# Antibody replacements at a site on an Xcc1710-like protein

A glutamate at the end of a helix is the most distinctive residue of this site, contacted by both chains of the starting antibody Fv. The target is an Xcc1710-like domain-containing protein from Burkholderiales. Every structure and binding effect described here is a computational prediction, not a measurement.

Target sequence: MKFQLDEPQGGNSISRHDARGVWVNGQPHTASVLVPWKGEVVAWPPSRFEELQPAHFEAIKALNPELVVFGSGARLRFPSPALWRGLVEARIGFEVMDLAAACRTYNVLASEGRNVLAALLIEG

Starting design: VH: QVHLVQSGSELKKPGASVKVSCKASGYLDRLYLIKWVRQAPGQGLEWMGWIKISTGKPAYAQGFTGRFVFSLDTSVDTAFLEISSLKTEDTGIYYCATTVAETGDSSGGELHPKHVWGRGTLVTVSS VL: QSVLTQPPSASGTPGQSVNISCSGSSSIIGTNYFYWYQQLPGTAPKLLIYRNNERPSGVPDRFSGSKSDTSASLAISGLRSEDEADYYCATYDTSLKATLFGGGTKLTVL

Antibody residues are marked HC (heavy chain) or LC (light chain) and numbered sequentially along each chain; unmarked residues belong to the target. Initially that glutamate, Glu112, forms a salt bridge with HC Lys35 and hydrogen bonds with HC Thr99 and, through its backbone, LC Tyr35. HC Lys52 pairs with Glu95. Each candidate is compared with the baseline, the best design so far.

## 1. LC T31V

LC Thr31 in CDR-L1 grazes Trp37 and Lys38. Taken on its own, T31V appears binding-neutral in the prediction, and the baseline stands. The similarly sized valine is equally peripheral, suggesting that the hydroxyl contributes little.

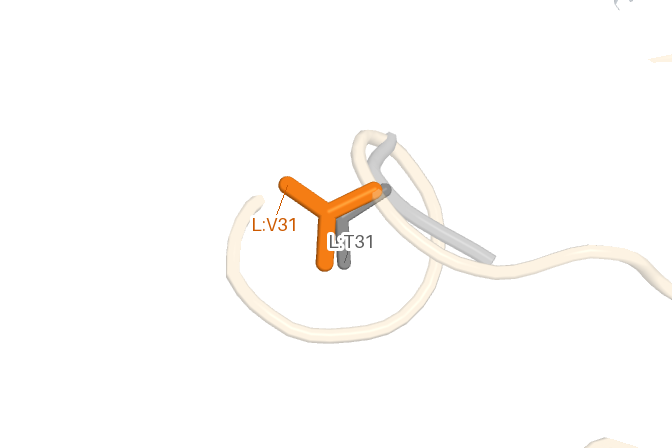
LC T31V, with no target residue near enough to draw; close-ups show old side chains in gray, new ones in orange and target residues in blue. Here and below, any dashes link polar atoms that lie close in one sampled model; the discussion ignores those that don't recur across predictions.

## 2. HC S107N

HC Ser107 in CDR-H3 just reaches Arg16. With S107N in place, predicted binding is about the same, and serine stays. Asparagine finds no lasting partner, so this position probably matters little.

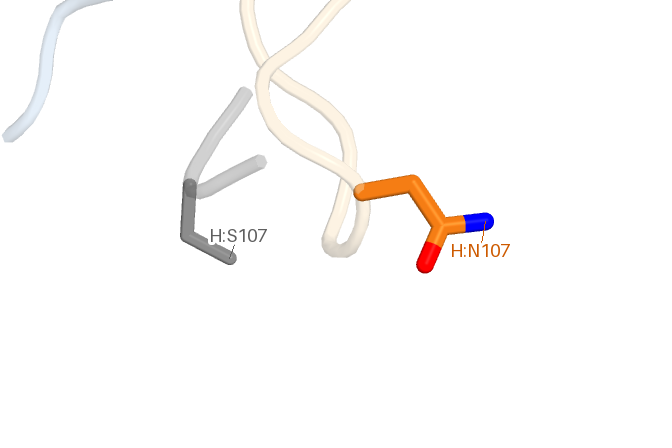
HC S107N, with the old binder overlaid on the new pose and no target residue in range.

## 3. HC G108Q

HC Gly108 lightly touches Ser15 and Arg16. Computed binding strength for the G108Q variant seems level with the baseline, which is retained. The loop apparently accommodates the added side chain, but glutamine makes no stable target contact.

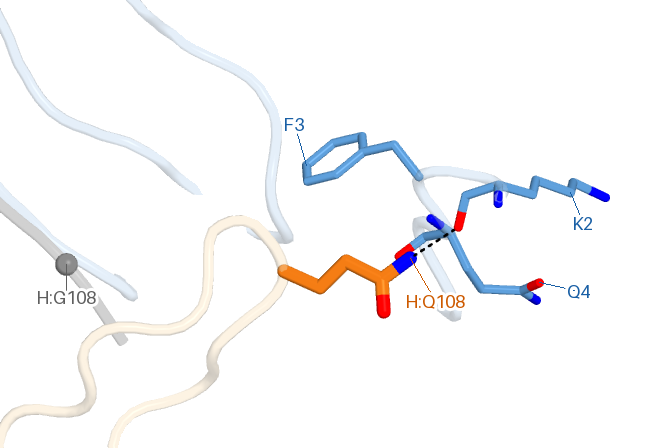
HC G108Q near target Lys2, Phe3 and Gln4, with the old binder overlaid on the new pose.

## 4. HC A101R

HC Ala101 in CDR-H3 brushes the helix at Arg104 and Val108. The A101R variant is predicted to leave the antibody far less able to bind and is discarded. No reliable bound arrangement emerges, so contacts cannot explain the loss. A long, positive side chain may crowd the helix and repel Arg104.

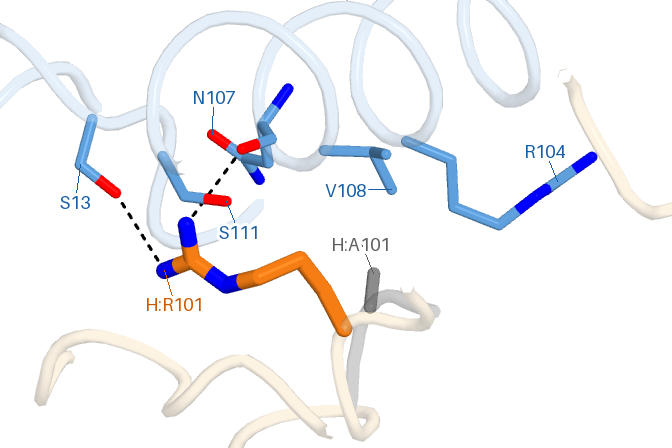
HC A101R with target Ser13, Arg104, Asn107, Val108 and Ser111.

## 5. LC T99Y

LC Thr99 in CDR-L3 has no consistent target contact. Benchmarked against the baseline, the T99Y variant ranks higher for predicted binding and is carried forward. Tyrosine packs against Glu112 and hydrogen-bonds to it and Arg114, probably spanning a gap that threonine cannot. The gain comes despite HC Arg30 approaching the like-charged Arg104.

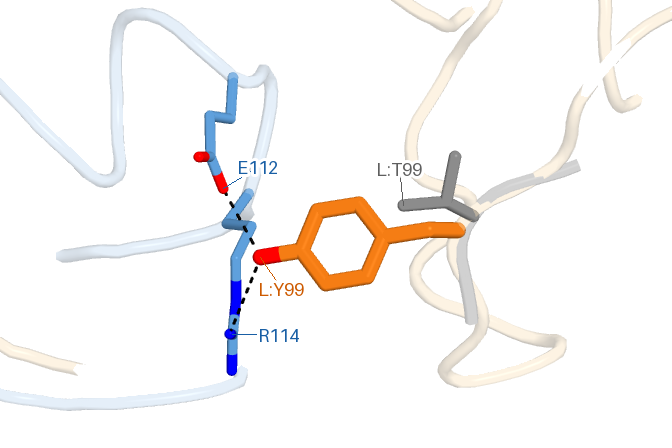
LC T99Y with target Glu112 and Arg114.

## 6. LC Y92Q

LC Tyr92 in CDR-L3 hydrogen-bonds to Glu66 and rests against it and Arg114. On its own, Y92Q appears to disfavor modelled binding, so tyrosine stays. Glutamine contacts Glu112 and Arg114 but loses Glu66, and the bond from LC Tyr99 to Arg114 disappears. The ring may organize this region, and a new bond from HC Thr103 to His17 evidently does not compensate.

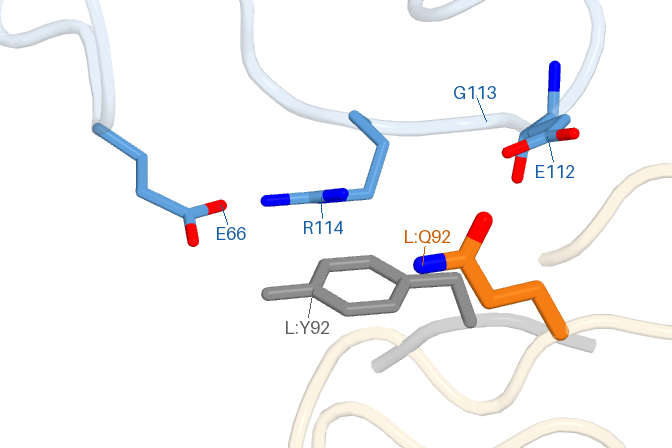
LC Y92Q with target Glu66, Glu112, Gly113 and Arg114.

## 7. HC P113L

HC Pro113 in CDR-H3 sits against Ser111. With P113L in place, the antibody is expected to bind better, and this candidate becomes the baseline. Leucine covers Asn107, Val108 and Ser111. The pose shifts, bringing HC Tyr32 against Glu95 and HC Thr103 against His17, while HC Gly109 and His17 form a backbone hydrogen bond. Both broader helix coverage and release of proline's backbone constraint may contribute.

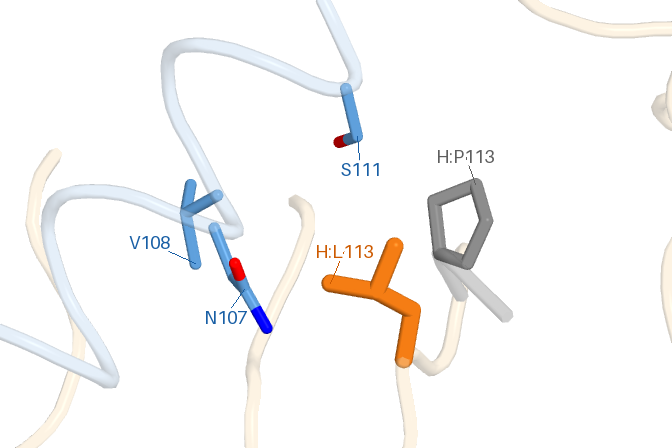
HC P113L with target Asn107, Val108 and Ser111.

## 8. LC T94I

LC Thr94 in CDR-L3 contacts Asn115. Predicted binding strength for the T94I variant is higher than for the baseline, and the replacement is kept. Isoleucine retains Asn115 and adds Trp37. Nonpolar packing against the indole plausibly outweighs the contacts that LC Thr31 and LC Tyr33 lose with Lys38.

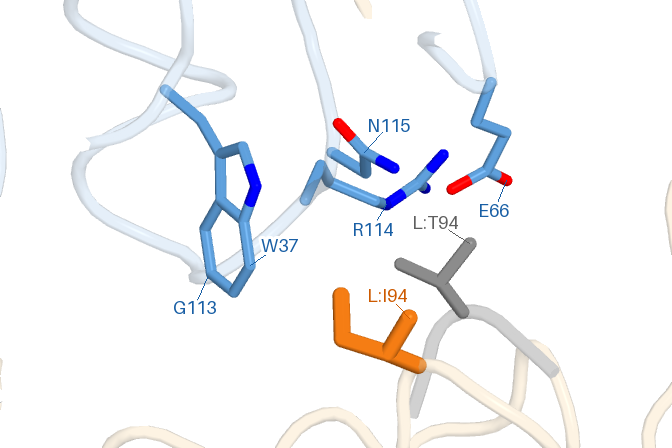
LC T94I with target Trp37, Glu66, Gly113, Arg114 and Asn115.

## 9. HC H115Q

HC His115 in CDR-H3 makes marginal contact with Ser111. The H115Q variant is predicted to leave the antibody about as able to bind, and histidine remains. Glutamine has no persistent contact, but there was probably little to lose.

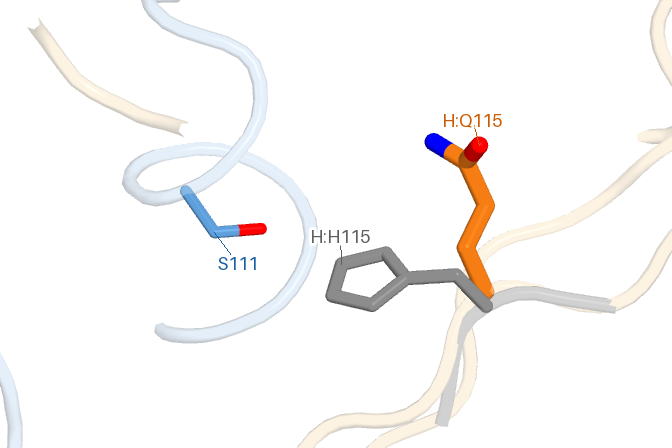
HC H115Q with target Ser111.

## 10. HC T103Q

HC Thr103 in CDR-H3 lies against His17. Compared with the baseline, the T103Q variant ranks lower for computed binding and is dropped. Glutamine hydrogen-bonds to His17, but the bonds from HC Gly109 to His17 and HC Thr99 to Glu112 disappear, as does HC Tyr32 packing against Glu95. The longer side chain seems to gain its bond by unsettling others.

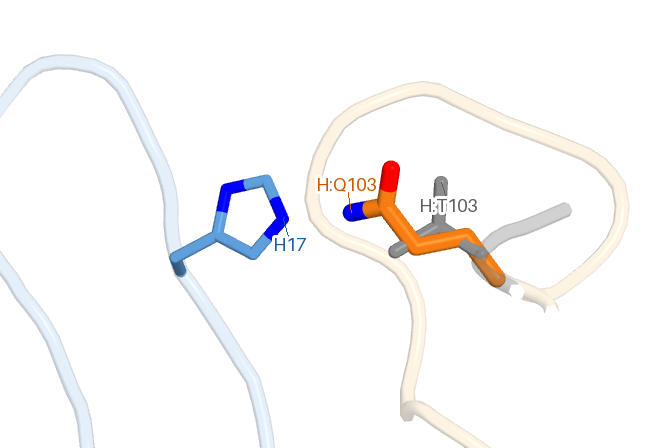
HC T103Q with target His17.

## 11. LC K97R

LC Lys97 in CDR-L3 leans on Glu66. Taken alone, K97R appears neutral for predicted binding and is not adopted. Arginine preserves both contact and charge, which likely makes the two interchangeable.

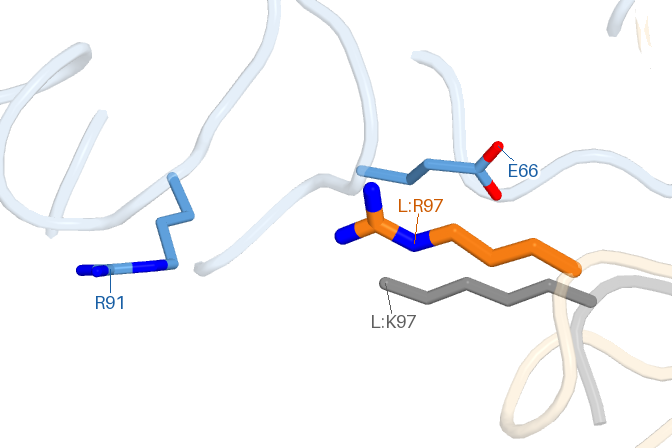
LC K97R with target Glu66 and Arg91.

## 12. HC K52D

HC Lys52 in CDR-H2 forms a salt bridge with Glu95. With K52D in place, the antibody is predicted to bind worse, so lysine stays. Aspartate holds no target contact, and HC Leu113 loses Ser111. The likely cause is the broken salt bridge, which a short, negative side chain cannot restore.

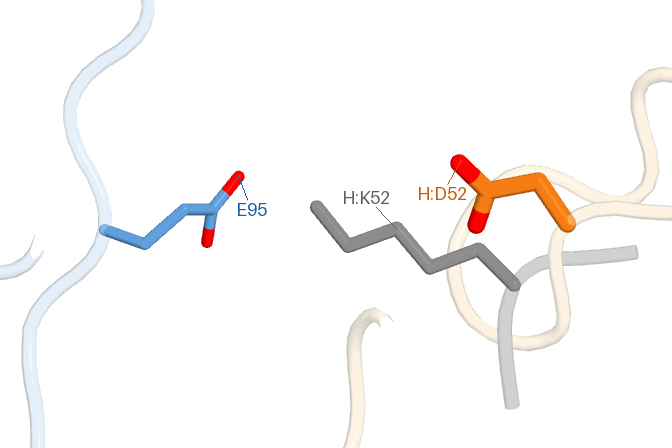
HC K52D with target Glu95.

## 13. HC L33A, HC T103S, HC H115F and LC Y50F

This candidate combines four replacements. Beforehand, HC Leu33 in CDR-H1 grazes Arg114, HC Thr103 packs against His17, and both HC His115 and the framework residue LC Tyr50 skim Ser111. Computed binding strength for the combination is higher than for the baseline, and all four are carried forward.

Both phenylalanines settle against Ser111, whereas HC Ala33 and HC Ser103 make no sustained contact. LC Tyr33 regains Lys38, while HC Leu111 loses Arg104 and LC Tyr99 loses its bond to Arg114. Aromatic packing around Ser111 is a plausible explanation, but no single replacement can be credited.

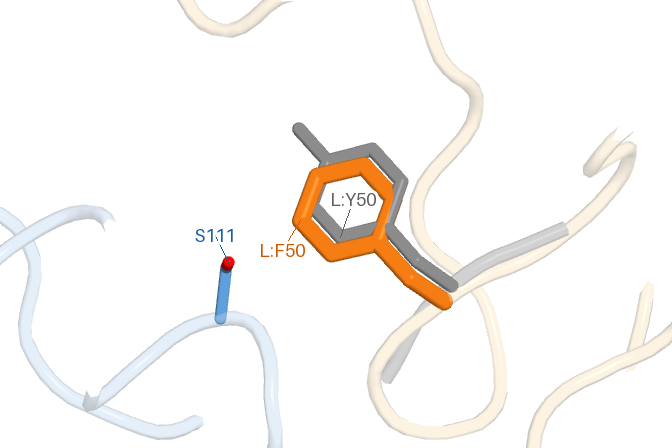
LC Y50F with target Ser111.

## 14. HC L111I

HC Leu111 in CDR-H3 nestles against Ile14, His17 and Cys103 and shares a backbone hydrogen bond with Ser15. The L111I variant is expected to leave the antibody about as able to bind, and the baseline holds. Isoleucine keeps these interactions and adds packing with Ser15, Arg16 and Asn107, while HC Ser103 bonds to His17. The extra contacts bring no clear gain, perhaps because leucine already fills the space adequately.

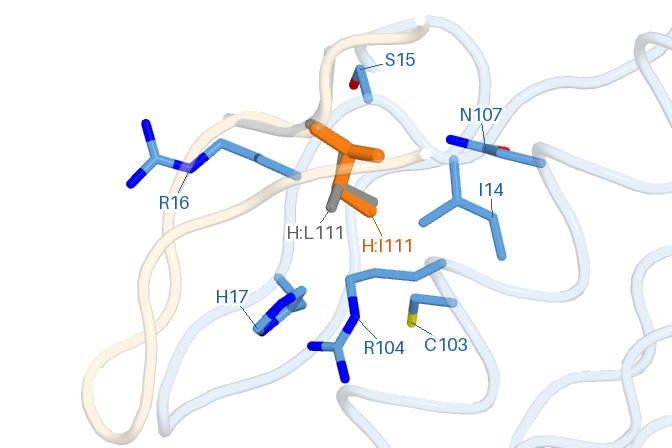
HC L111I with target Ile14 through His17, Cys103, Arg104 and Asn107.

## 15. HC L111M

Methionine now replaces the same leucine beside Ile14, His17 and Cys103. Benchmarked against the baseline, L111M ranks about equally for predicted binding and is not kept. Methionine preserves the backbone bond and extends packing to Ser15, Arg16 and Arg104, while HC Tyr32 loses its packing with Glu95. This position seems to accept several hydrophobic shapes.

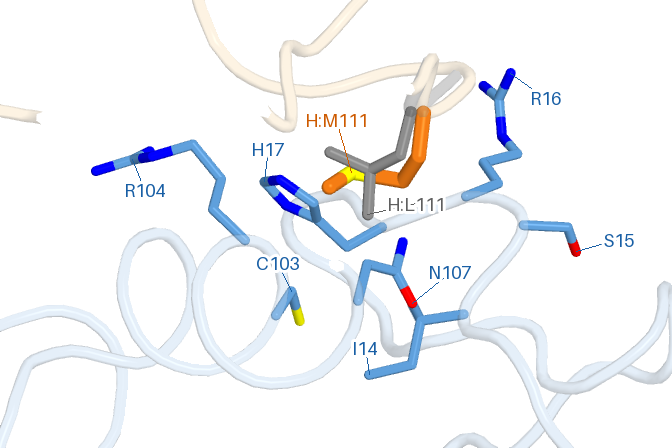
HC L111M with target Ile14 through His17, Cys103, Arg104 and Asn107.

## 16. HC F115E

HC Phe115 rests on Ser111. Taken on its own, F115E appears to disfavor computed binding, and phenylalanine stays. Glutamate makes no stable contact, although LC Tyr92 gains interactions with Glu66 and Gly113. Losing the ring may explain the decline. Because uncharged glutamine was tolerated in place of histidine, the negative charge may also cost something.

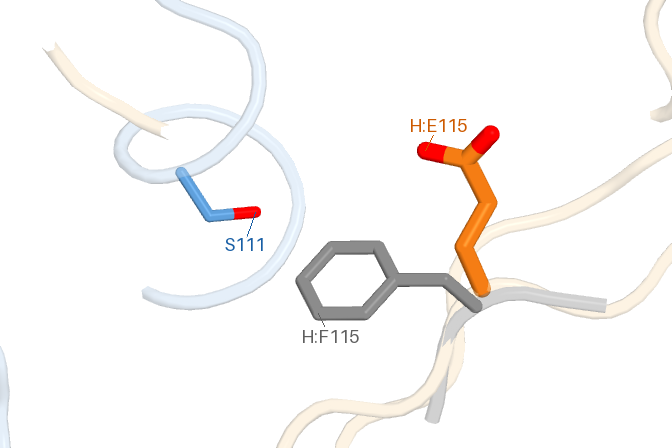
HC F115E with target Ser111.

## 17. LC N32S

LC Asn32 in CDR-L1 contacts Trp37 and hydrogen-bonds to the Gly113 backbone. With N32S in place, modelled binding is about the same, and asparagine remains. Serine loses both interactions, possibly offset by new packing of LC Tyr92 against Gly113 and LC Ile94 against Asn115.

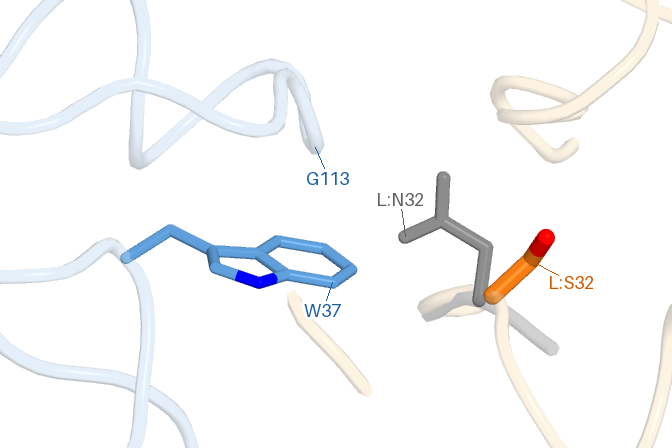
LC N32S with target Trp37 and Gly113.

## The final design and what the target favors

Candidate 13 is the best overall, with predicted binding far better than the starting design's. It carries HC L33A, T103S, P113L and H115F, together with LC Y50F, T94I and T99Y, and its interface is modelled with confidence.

Final design: VH: QVHLVQSGSELKKPGASVKVSCKASGYLDRLYAIKWVRQAPGQGLEWMGWIKISTGKPAYAQGFTGRFVFSLDTSVDTAFLEISSLKTEDTGIYYCATTVAESGDSSGGELHLKFVWGRGTLVTVSS VL: QSVLTQPPSASGTPGQSVNISCSGSSSIIGTNYFYWYQQLPGTAPKLLIFRNNERPSGVPDRFSGSKSDTSASLAISGLRSEDEADYYCATYDISLKAYLFGGGTKLTVL

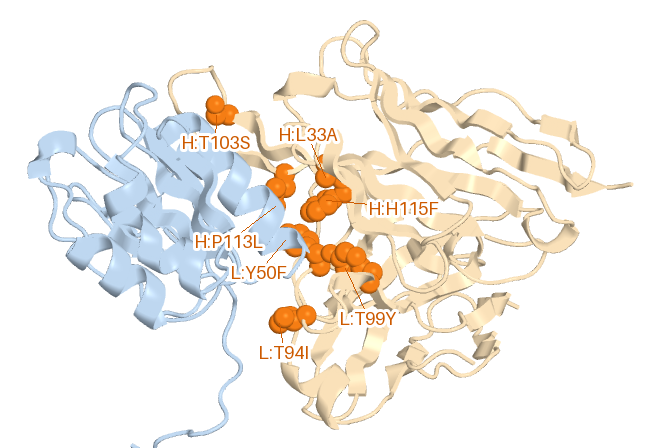
The final complex, with the target pale blue, the binder pale orange and side chains that differ from the start as orange spheres.

The predictions favor positive and polar partners for the target's glutamates: HC Lys52 for Glu95, and HC Lys35, HC Thr99 and a tyrosine at LC 99 around Glu112. LC Tyr33, LC Tyr35 and LC Arg51 add hydrogen bonds to the target backbone, although they, like HC Lys35 and HC Thr99, are never varied.

Around these polar contacts, the predictions favor hydrophobic and aromatic packing: leucine at HC 113 on the helix, isoleucine at LC 94 on Trp37, and tyrosine at LC 92 on Arg114. Leucine, isoleucine or methionine serves at HC 111. Phenylalanines at HC 115 and LC 50 cover Ser111, with the latter supported only as part of a group.

They disfavor arginine at HC 101 beside Arg104, acidic residues at HC 52 and HC 115, and glutamine at HC 103 or LC 92. A new hydrogen bond is not expected to help when it displaces existing ones.